Target, a DUF3617 family protein from Pseudocitrobacter faecalis: MKRVKLAAILAFTLAGSHSAMALDIQPGEWVTDHNGKTKVTCYDAAAIKHLKEMKKGKKIKAGKCVTDIKDNSSTHQNTETYCKTPDKEFLIAMDMTKTSETEVKIKVKMDITLDGKTSSAEEEMVQKFVSAQCTAPSKSTAK

Starting nanobody (VHH): DVQLVESGGGLVQPGGSLRLSCAASESDDPFYFGAWYRQGPGEQRELVAVIFGSDIEFYADSVKGRFTISRDNAKNMVYLLMSNLRPEDTAVYYCNRGLDDPWGQGTQVTVSS

The two are predicted to dock like this:
């Protein structure tokens, strides 16, 4: 028994504006300065493929969460992730804007509700391109 | 059945630092959440910091610039480095690795004034 992901994109059919377009991140090493700390991110081929599969209007369910792809174009991606459990609710809005070929601005707003009380926080950060080759592995440890 | 064990709390002077650790037995959360919450005396539990996705870090306004969340997914660990501690940071601190995780016992942080 296995499951097969049928995320086939009809590259031939352009009617209905099937957005094969996605946030156009140059592959390679990017850095973020946040809270006095420099963080390195590697956008490798797998990460880029994943970004292209997040089509506008798609809802992705994972566990207790649903991610709604509100926009995904060459310069902009906006998602909202909603998660609900018996004692917690999460709403995460993420906005990624490509401000140049080497710069992406990220805005994140998180609302969390614990026992009926909602707390909110916002973060803004900028990722900047450094190199086409990554010096550190980007992927999570898989199996 | 995830078990969460918080550790690293203690008594510290204002301006001091502590590093909290969170051990989780296992998590199937596809978003790879790591979060710290705290509950002060007589208060409801509140969010302190979150790390998720490609290590996007998110902080409550009261701790921005002073606290750093991090994680080691290979070891199922989440950490909170607390710097420049203030009396109002006195609380029991709790971690989560997933949204439906049960609460652990927490670890007490006391900042003496």
């Amino acid at each position: 028994m296995k499951r097969v992901k049928l995320a086939a994109i009809l590259a031939f059919t352009l009617a209905g504006s099937h957005s094969a377009m996605a946030l156009d991140i140059q592959p390679g090493e990017w850095v973020t300065d946040h809270n006095g700390k420099t963080k390195v991110t590697c956008y490798d081929a797998a990460a880029i493929k994943h970004l292209k599969e997040m089509k506008k209007g798609k809802k992705i369910k994972a566990g207790k969460c649903v991610t709604d792809i509100k926009d995904n174009s060459s310069t902009h991606q906006n998602t909202e992730t909603y998660c609900k459990t018996p004692d917690k609710e999460f709403l995460i809005a993420m906005d990624m804007t490509k401000t140049s070929e080497t710069e992406v601005k990220i805005k994140v707003k998180m609302d969390i509700t614990l026992d009926g009380k909602t707390s909110s926080a916002e973060e803004e950060m900028v990722q900047k391109f450094v190199s086409a080759q990554c010096t550190a592995p980007s992927k999570s440890t898989a199996k | 059945d995830v078990q969460l064990v918080e550790s690293g709390g203690g008594l510290v002077q204002p301006g001091g630092s502590l590093r909290l650790s969170c051990a989780a037995s296992e998590s199937d959360d596809p978003f790879y959440f790591g979060a710290w919450y705290r509950q002060g005396p007589g208060e409801q539990r509140e969010l302190v910091a979150v790390i998720f996705g490609s290590d996007i870090e998110f902080y409550a306004d009261s701790v921005k610039g002073r606290f750093t969340i991090s994680r080691d997914n290979a070891k199922n660990m989440v950490y909170l480095l607390m710097s420049n501690l203030r009396p109002e940071d006195t609380a029991v601190y709790y971690c989560n690795r997933g949204l439906d995780d049960p609460w652990g016992q927490g670890t007490q942080v006391t900042v003496s004034s």

The site lay mostly on target strands, where a hydrophobic patch including F90, I92, V108, M110, I112 and L114 was bordered by charged residues such as K37, K39, K64, K88, K117, E122 and E123. In the starting nanobody, F33 of CDR1 and L99 of CDR3 met target F90, V50, F52 and F58 of CDR2 met target M110, and framework Y37 and L47 met target I112.

Nothing here was measured: all structures and outcomes are computed predictions. Numbering runs sequentially along each chain and follows no antibody scheme. Each design was built on the best design so far, and replacements were carried forward only where stated.

## Design 1: P30K, F33M, D101Y

In CDR1, P30 rested on target A62 and F33 on target F90 and I92, while D101 in CDR3 grazed target K88. For this variant, predicted affinity stayed about level with the start. The nanobody shifted, K30 had no stable partner, M33 retained only target F90, and Y101 still grazed K88. Methionine may have been hydrophobic enough to stand in for the ring.

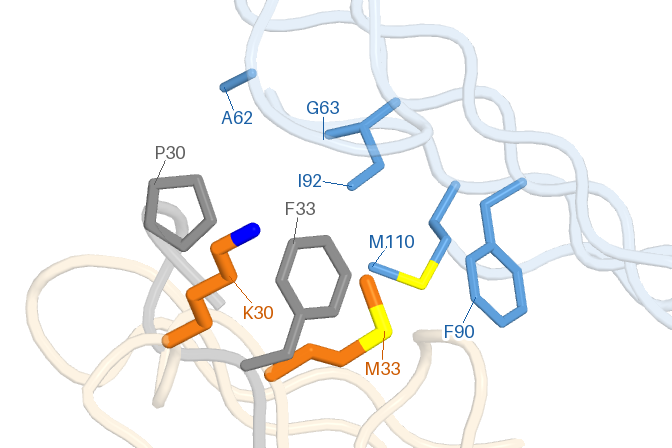
F33M and P30K near target A62, F90 and I92, with old side chains gray, new ones orange and target residues blue. Throughout, dashed lines are the polar contacts of just the one model drawn; the text counts only contacts that most of the models share.

## Design 2: F52W, I56F, E57S, D100Y

In CDR2, F52 lay against target M110, I56 brushed target M94 and M125, and E57 skirted target H34, N35, K37 and E123. D100 in CDR3 formed a salt bridge with target K64. The predicted call was reduced binding.

In a shifted pose, W52 added target L6 and I92, and F56 settled on target M94, V108 and M125. S57 only grazed target E123, and Y100 lay against target K64 and T85. The extra packing may not have repaid the loss of two acidic groups near lysines.

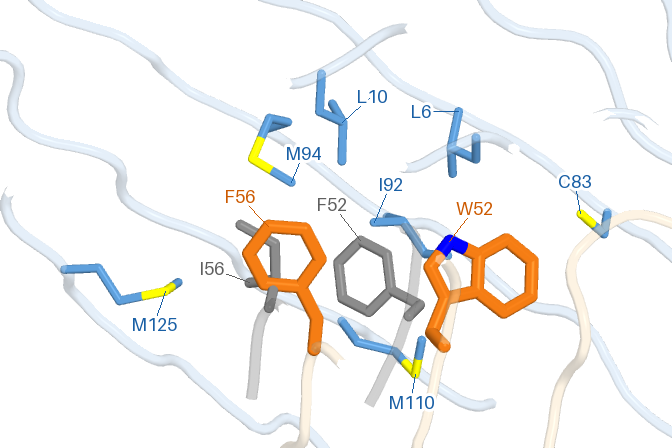
F52W and I56F among target L6, I92, M94, M110 and M125.

## Design 3: D101N

D101 in CDR3 had only marginal contact with target K88. The amide made essentially no change in modelled binding. N101 had no lasting contact, and nanobody W103 came off target K88. The charge at 101 apparently contributed little.

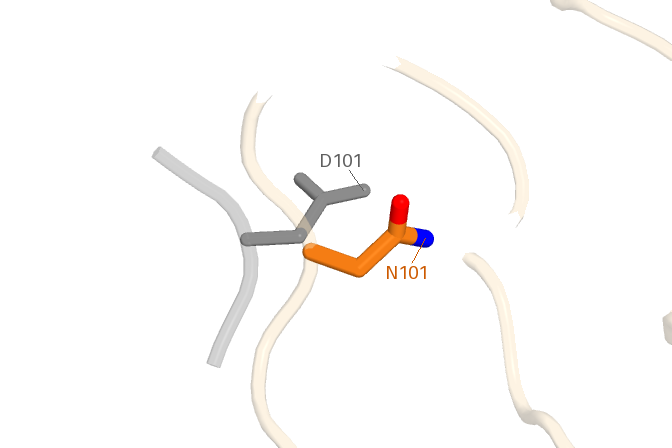
D101N, with no target residue near enough to draw.

## Design 4: Y59H

Y59 in CDR2 lightly touched target N35, A121 and E123. With histidine there, computed affinity remained about level. The pose moved and H59 made no persistent contact, so those light touches were probably dispensable.

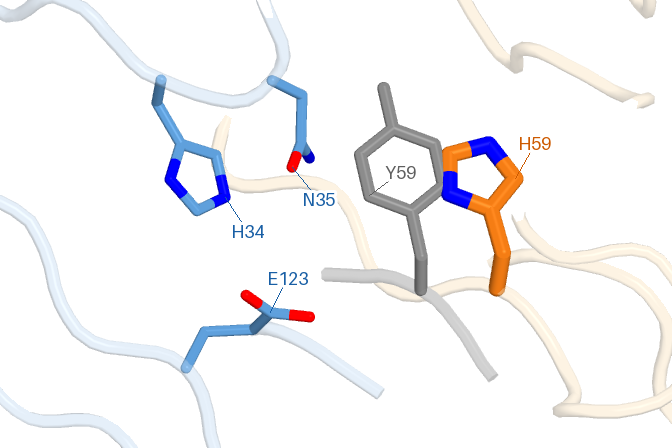
Y59H near target H34, N35 and E123.

## Design 5: S54D

S54 in CDR2 only just reached target K39. The prediction was enhanced binding, and S54D was carried forward. D54 made a backbone hydrogen bond with target K39 and leaned on target S140, while nanobody F52 and I56 both gained target V108. The benefit may have come from better seating of the whole loop, since no salt bridge appeared for the new carboxylate.

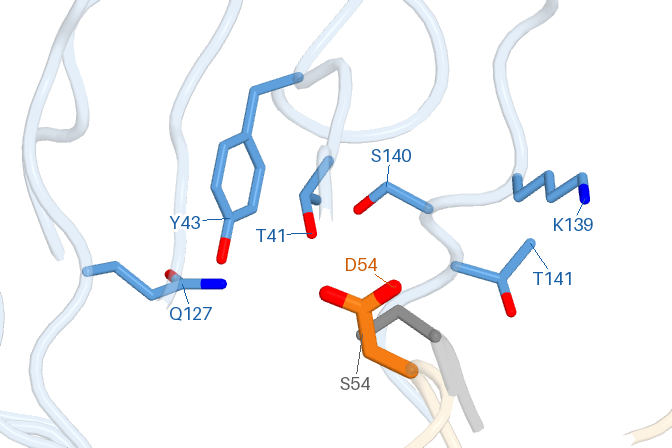
S54D near target T41, K139, S140 and T141.

## Design 6: P30N, Y32S, V50T

In CDR1, P30 contacted target A62 and Y32 target K143, while V50 in CDR2 sat on target M110. The result was a worse predicted binder than the best design so far. N30 and T50 kept those partners, but S32 had none. Nanobody F33 gained target M110 and F52 lost target V108. A hydroxyl against the hydrophobic patch was a plausible cost, though V50T was never tested alone.

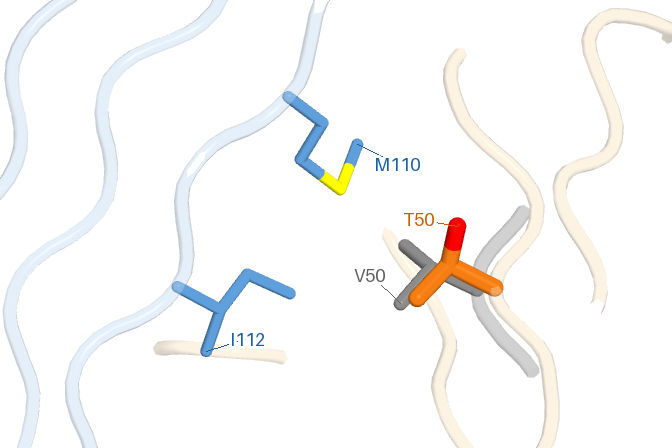
V50T beside target M110 and I112.

## Design 7: P30V, F33L, N96R

P30 lay on target A62, F33 lay on target F90, and N96 in CDR3 brushed target K88. Predicted affinity fell sharply. The variant could not be placed reliably, so its contacts were unknown. A long, positive arginine next to target K88 could have been unfavorable, but the CDR1 replacements could also have contributed.

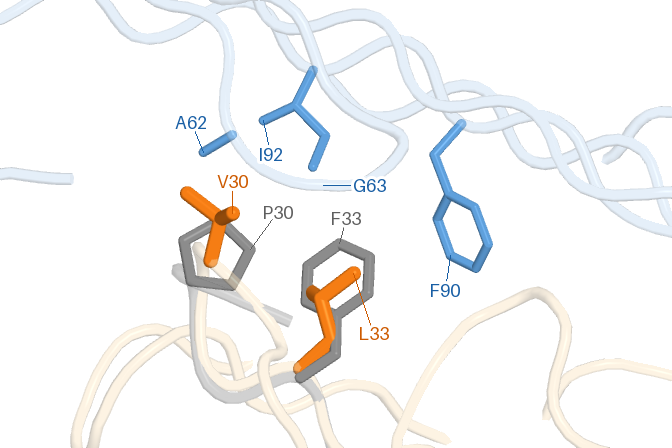
P30V and F33L near target A62, F90 and I92, with the variant laid onto the earlier pose.

## Design 8: Y32N, D54G, I56V

Y32 touched target K143, D54 engaged target K39 and S140, and I56 covered target M94, V108 and M125. The computed verdict was little effect on binding.

N32 merely grazed target A142, G54 grazed target K39, and V56 kept target V108 and M125. Nanobody F52 lost target V108 and D100 lost target T85, while D101 gained a backbone hydrogen bond with target K88. That bond may have offset the losses, and in this combination aspartate at 54 seemed expendable.

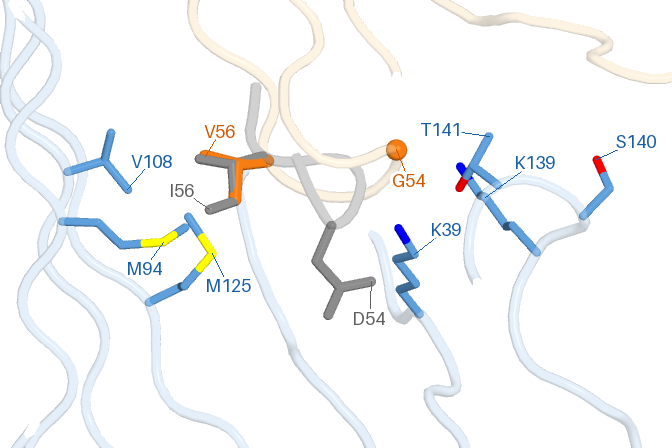
I56V and D54G near target K39, M94, V108, M125 and S140.

## Design 9: F31Y

F31 in CDR1 nestled against target C65 and T81. Adding a hydroxyl gave no real change in predicted binding. Y31 had no stable contact, nanobody F52 left target M110, and D100 left target T85, while D55 gained a hydrogen bond to target T41. The packing at 31 therefore looked nonessential.

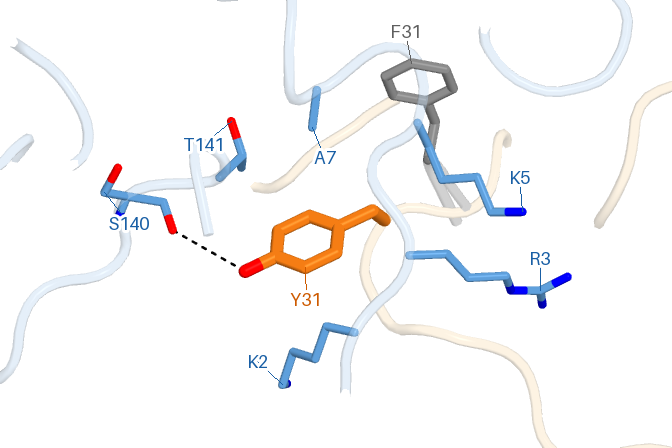
F31Y near target K2, R3, K5 and A7, with the old binder laid onto the new pose.

## Design 10: F33P

The ring of F33 rested on target F90. With proline there, modelled affinity fell relative to the best design so far. P33 still reached F90, but CDR1 rearranged its contacts: Y32 gained target A62 and G63, including a hydrogen bond to the G63 backbone, while P30 lost target A62 and F31 lost target C65. Nanobody F52 also lost target V108. Proline offers less surface and lacks a backbone NH, so it may have disturbed the local fold.

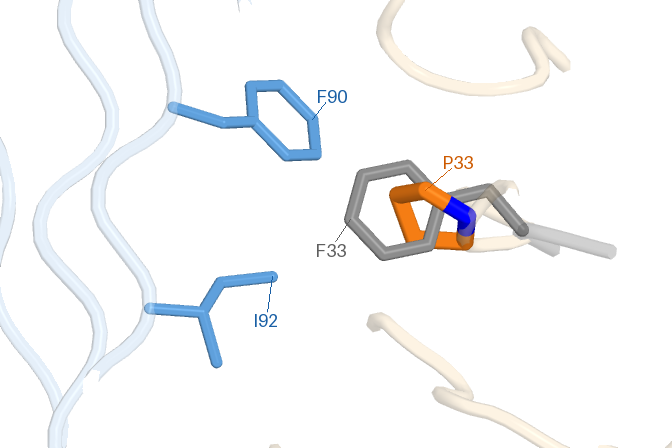
F33P beside target F90 and I92.

## Design 11: D29S, G34I, F58L, G98L

D29 and G34 in CDR1 and G98 in CDR3 had no regular partners, whereas F58 in CDR2 spanned target V108 to M110 and A121 to E123. The predicted call was stronger binding, and all four replacements were kept.

S29 and I34 stayed out of contact, and L58 gave up target K109 and M110, but L98 now reached target F90 and M110. Framework Y37 gained target I112, and Q44 met target D115 and hydrogen-bonded to its backbone. Nanobody P30, F31 and F33 lost target A62, C65 and F90, respectively. Leucine filling the space glycine had left over the hydrophobic patch was an attractive explanation, although no design isolated it.

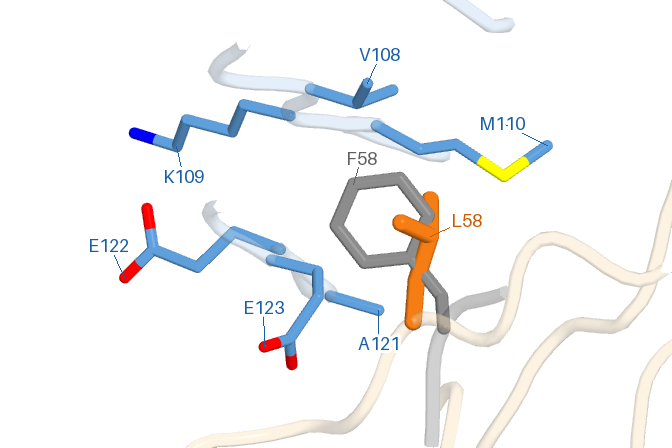
F58L near target V108, M110, A121, E122 and E123.

## Design 12: E57S, Y59D, D100Y

By now E57 formed a salt bridge with target K37, and Y59 paired backbone to backbone with target E122, while D100 had no steady partner. These replacements gave a far worse predicted binder. No trustworthy pose emerged. Removing the salt bridge while placing an acid near target E122 and E123 could have spoiled the charge match.

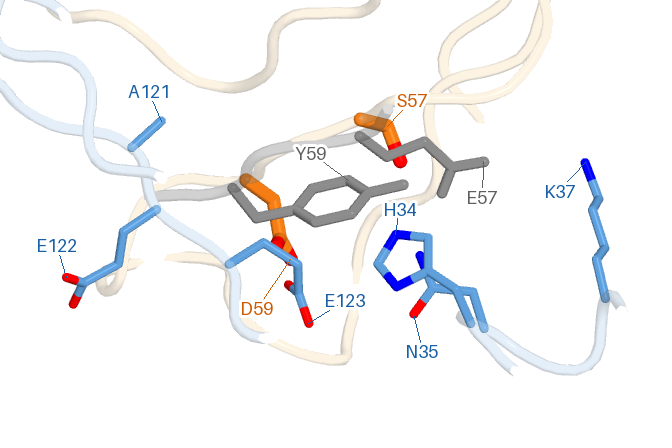
Y59D and E57S near target K37, E122 and E123, with the variant laid onto the earlier pose.

## Design 13: D28I, P30S, D101G

D28 and P30 in CDR1 were making no lasting contact, and D101 grazed target K88. Predicted affinity rose, and all three replacements were carried forward.

None of the new residues held the target directly. Instead, nanobody F33 regained target F90, and L98 added packing and a backbone hydrogen bond with target K88, though Q44 lost its packing against target D115. The gain was probably indirect, perhaps through loops that could settle more closely, and could not be assigned to one replacement.

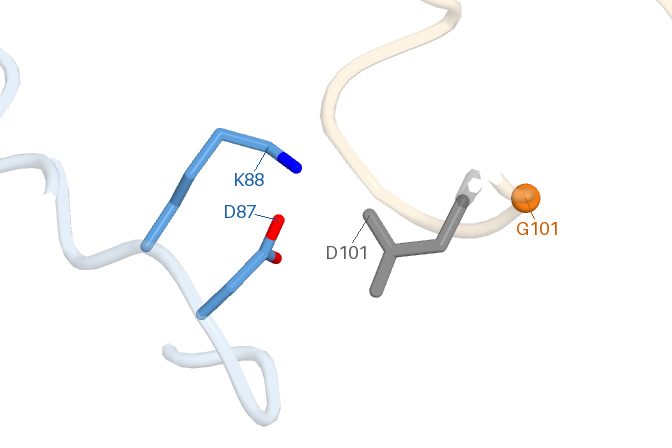
D101G near target D87 and K88.

## Design 14: D55S, E57Y, Y59F

Within CDR2, D55 brushed target K39, E57 paired with target K37, and Y59 bonded to the backbone of target E122. The prediction was greatly reduced binding.

S55 contacted target K39 and made a backbone hydrogen bond with target H34, and F59 preserved the backbone pairing. Y57 lay on H34, with the salt bridge gone. Nanobody F33 lost target M110 as L58 gained it, and L98 lost target K88 as R97 took up a backbone bond there. Stripping two acids from beside target K37 and K39 was a likely cause.

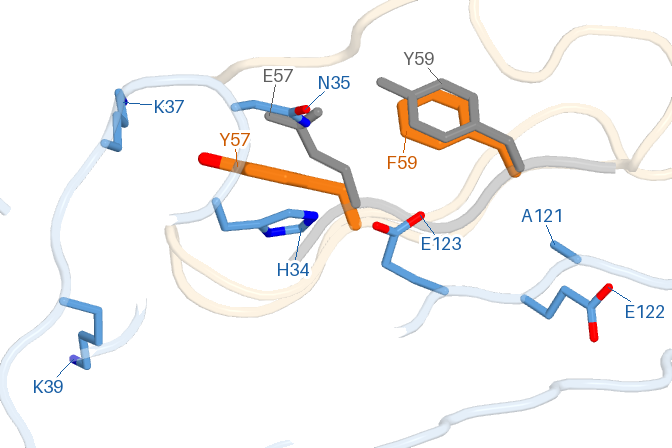
E57Y and Y59F near target H34, K37, K39 and E122.

## Design 15: F33V, E57D, L58F

F33 covered target F90, I92 and M110, E57 held target K37, and L58 lay on target V108 and A121 to E123. The variant was computed to be a much worse binder.

The pose shifted, V33 lost contact, and D57 hydrogen-bonded to target H34 and N35 instead of bridging to K37. F58 traded target E122 for M110, and F52 traded target V108 for I92 and M110. Nanobody Y59 lost its backbone pairing, and L47 lost target A121. Valine and aspartate may both have been too short, despite preserving hydrophobicity and charge.

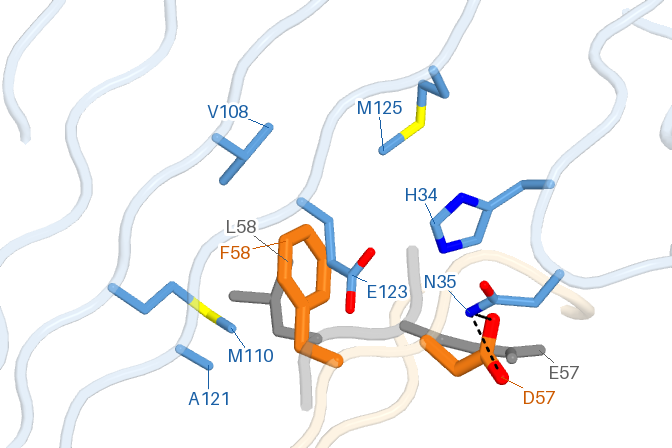
L58F and E57D near target H34, N35, V108, M110 and E123.

## Design 16: Y32T, E57W, L99Q

Y32 had no stable partner, and E57 bridged to target K37. L99 in CDR3 sat on target C83 and F90 and made a backbone hydrogen bond with target K64. Expected affinity dropped steeply.

T32 remained unengaged. W57 lay against target H34 and K37 and hydrogen-bonded to H34, but offered no charge. Q99 moved to target L6, as did nanobody F33, which lost target F90. Losing both a salt bridge and a hydrophobic anchor probably outweighed the new contacts.

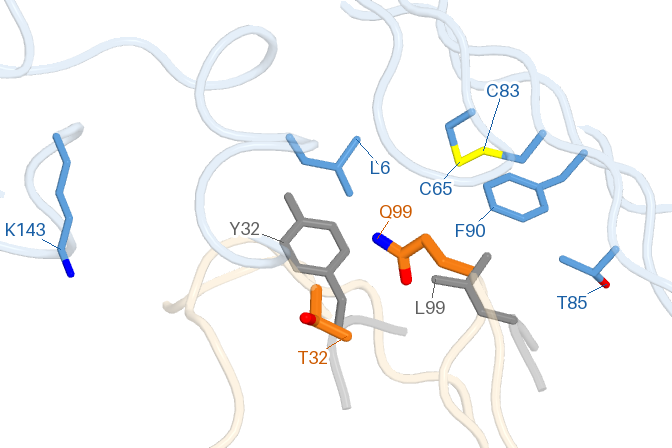
L99Q and Y32T with target L6, C83, F90 and K143.

## Design 17: F52L, N96F, L99S

F52 rested on target V108, N96 hydrogen-bonded to target K88, and L99 held target K64, C83 and F90. The predicted call was much weaker binding.

In a shifted pose, L52 met target I92 and M110, F96 lay against target K88 and F90, and S99 only skimmed target K64 and T85. Framework E46 lost its salt bridge to target K117, and L47 lost target S119 and A121. Exchanging polar and hydrophobic character at two CDR3 positions may have unseated the framework, though F52L could have shared the blame.

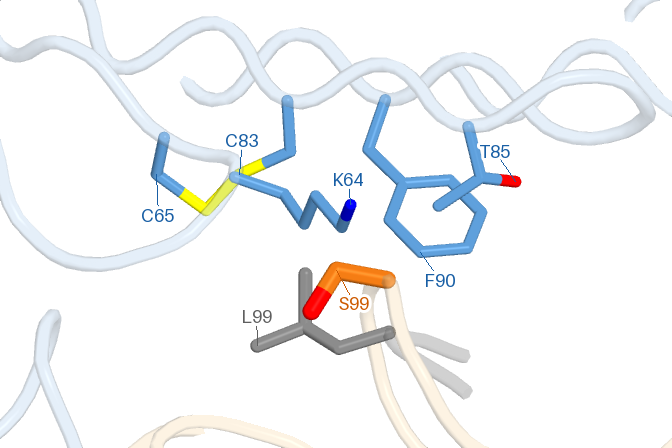
L99S near target K64, C83, T85 and F90.

## The best design and what the target wanted

Design 13 was the best overall, with far better predicted binding than the start. It carried D28I, D29S, P30S, G34I, S54D, F58L, G98L and D101G.

Final sequence: DVQLVESGGGLVQPGGSLRLSCAASESISSFYFIAWYRQGPGEQRELVAVIFGDDIELYADSVKGRFTISRDNAKNMVYLLMSNLRPEDTAVYYCNRLLDGPWGQGTQVTVSS

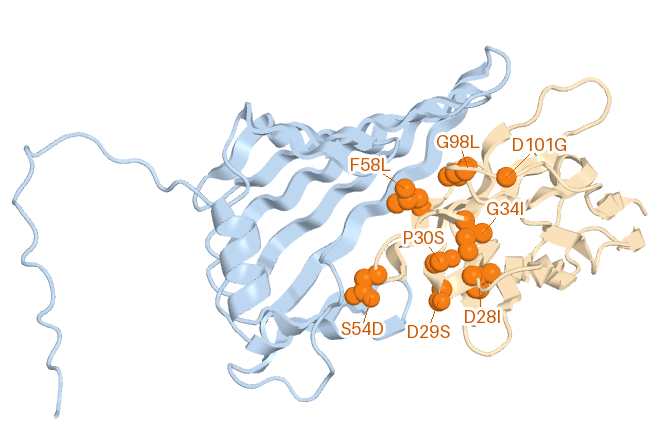
The whole final complex, with the target pale blue, the binder pale orange and side chains that differ from the start as orange spheres.

The predictions favored broad hydrophobic cover of the target strands. Nanobody F33, L98 and L99 gathered around target F90, V50 lay on target M110, and F52 and L58 lay on target V108. Framework Y37, R45, L47 and W103 extended that cover over target I112 and L114, although they were never varied.

Around the rim, the predictions favored matched polar partners: a glutamate at nanobody 57 for target K37, a small hydrogen-bonding residue at 96 for target K88, and backbone pairing between nanobody 59 and target E122. Framework R45, E46 and K64 formed salt bridges with target D115, K117 and E122, respectively. Aspartate at nanobody 54 was the only replacement predicted to help on its own, while positions 30, 31 and 101 tolerated change.

The changes to avoid, by these predictions, were proline at nanobody 33 and, less certainly because they came in combinations, valine at 33, polar residues at 50 or 99, bulky residues at 96, and loss of E57, even to aspartate. Extra aromatic packing did not rescue any design that gave up that glutamate.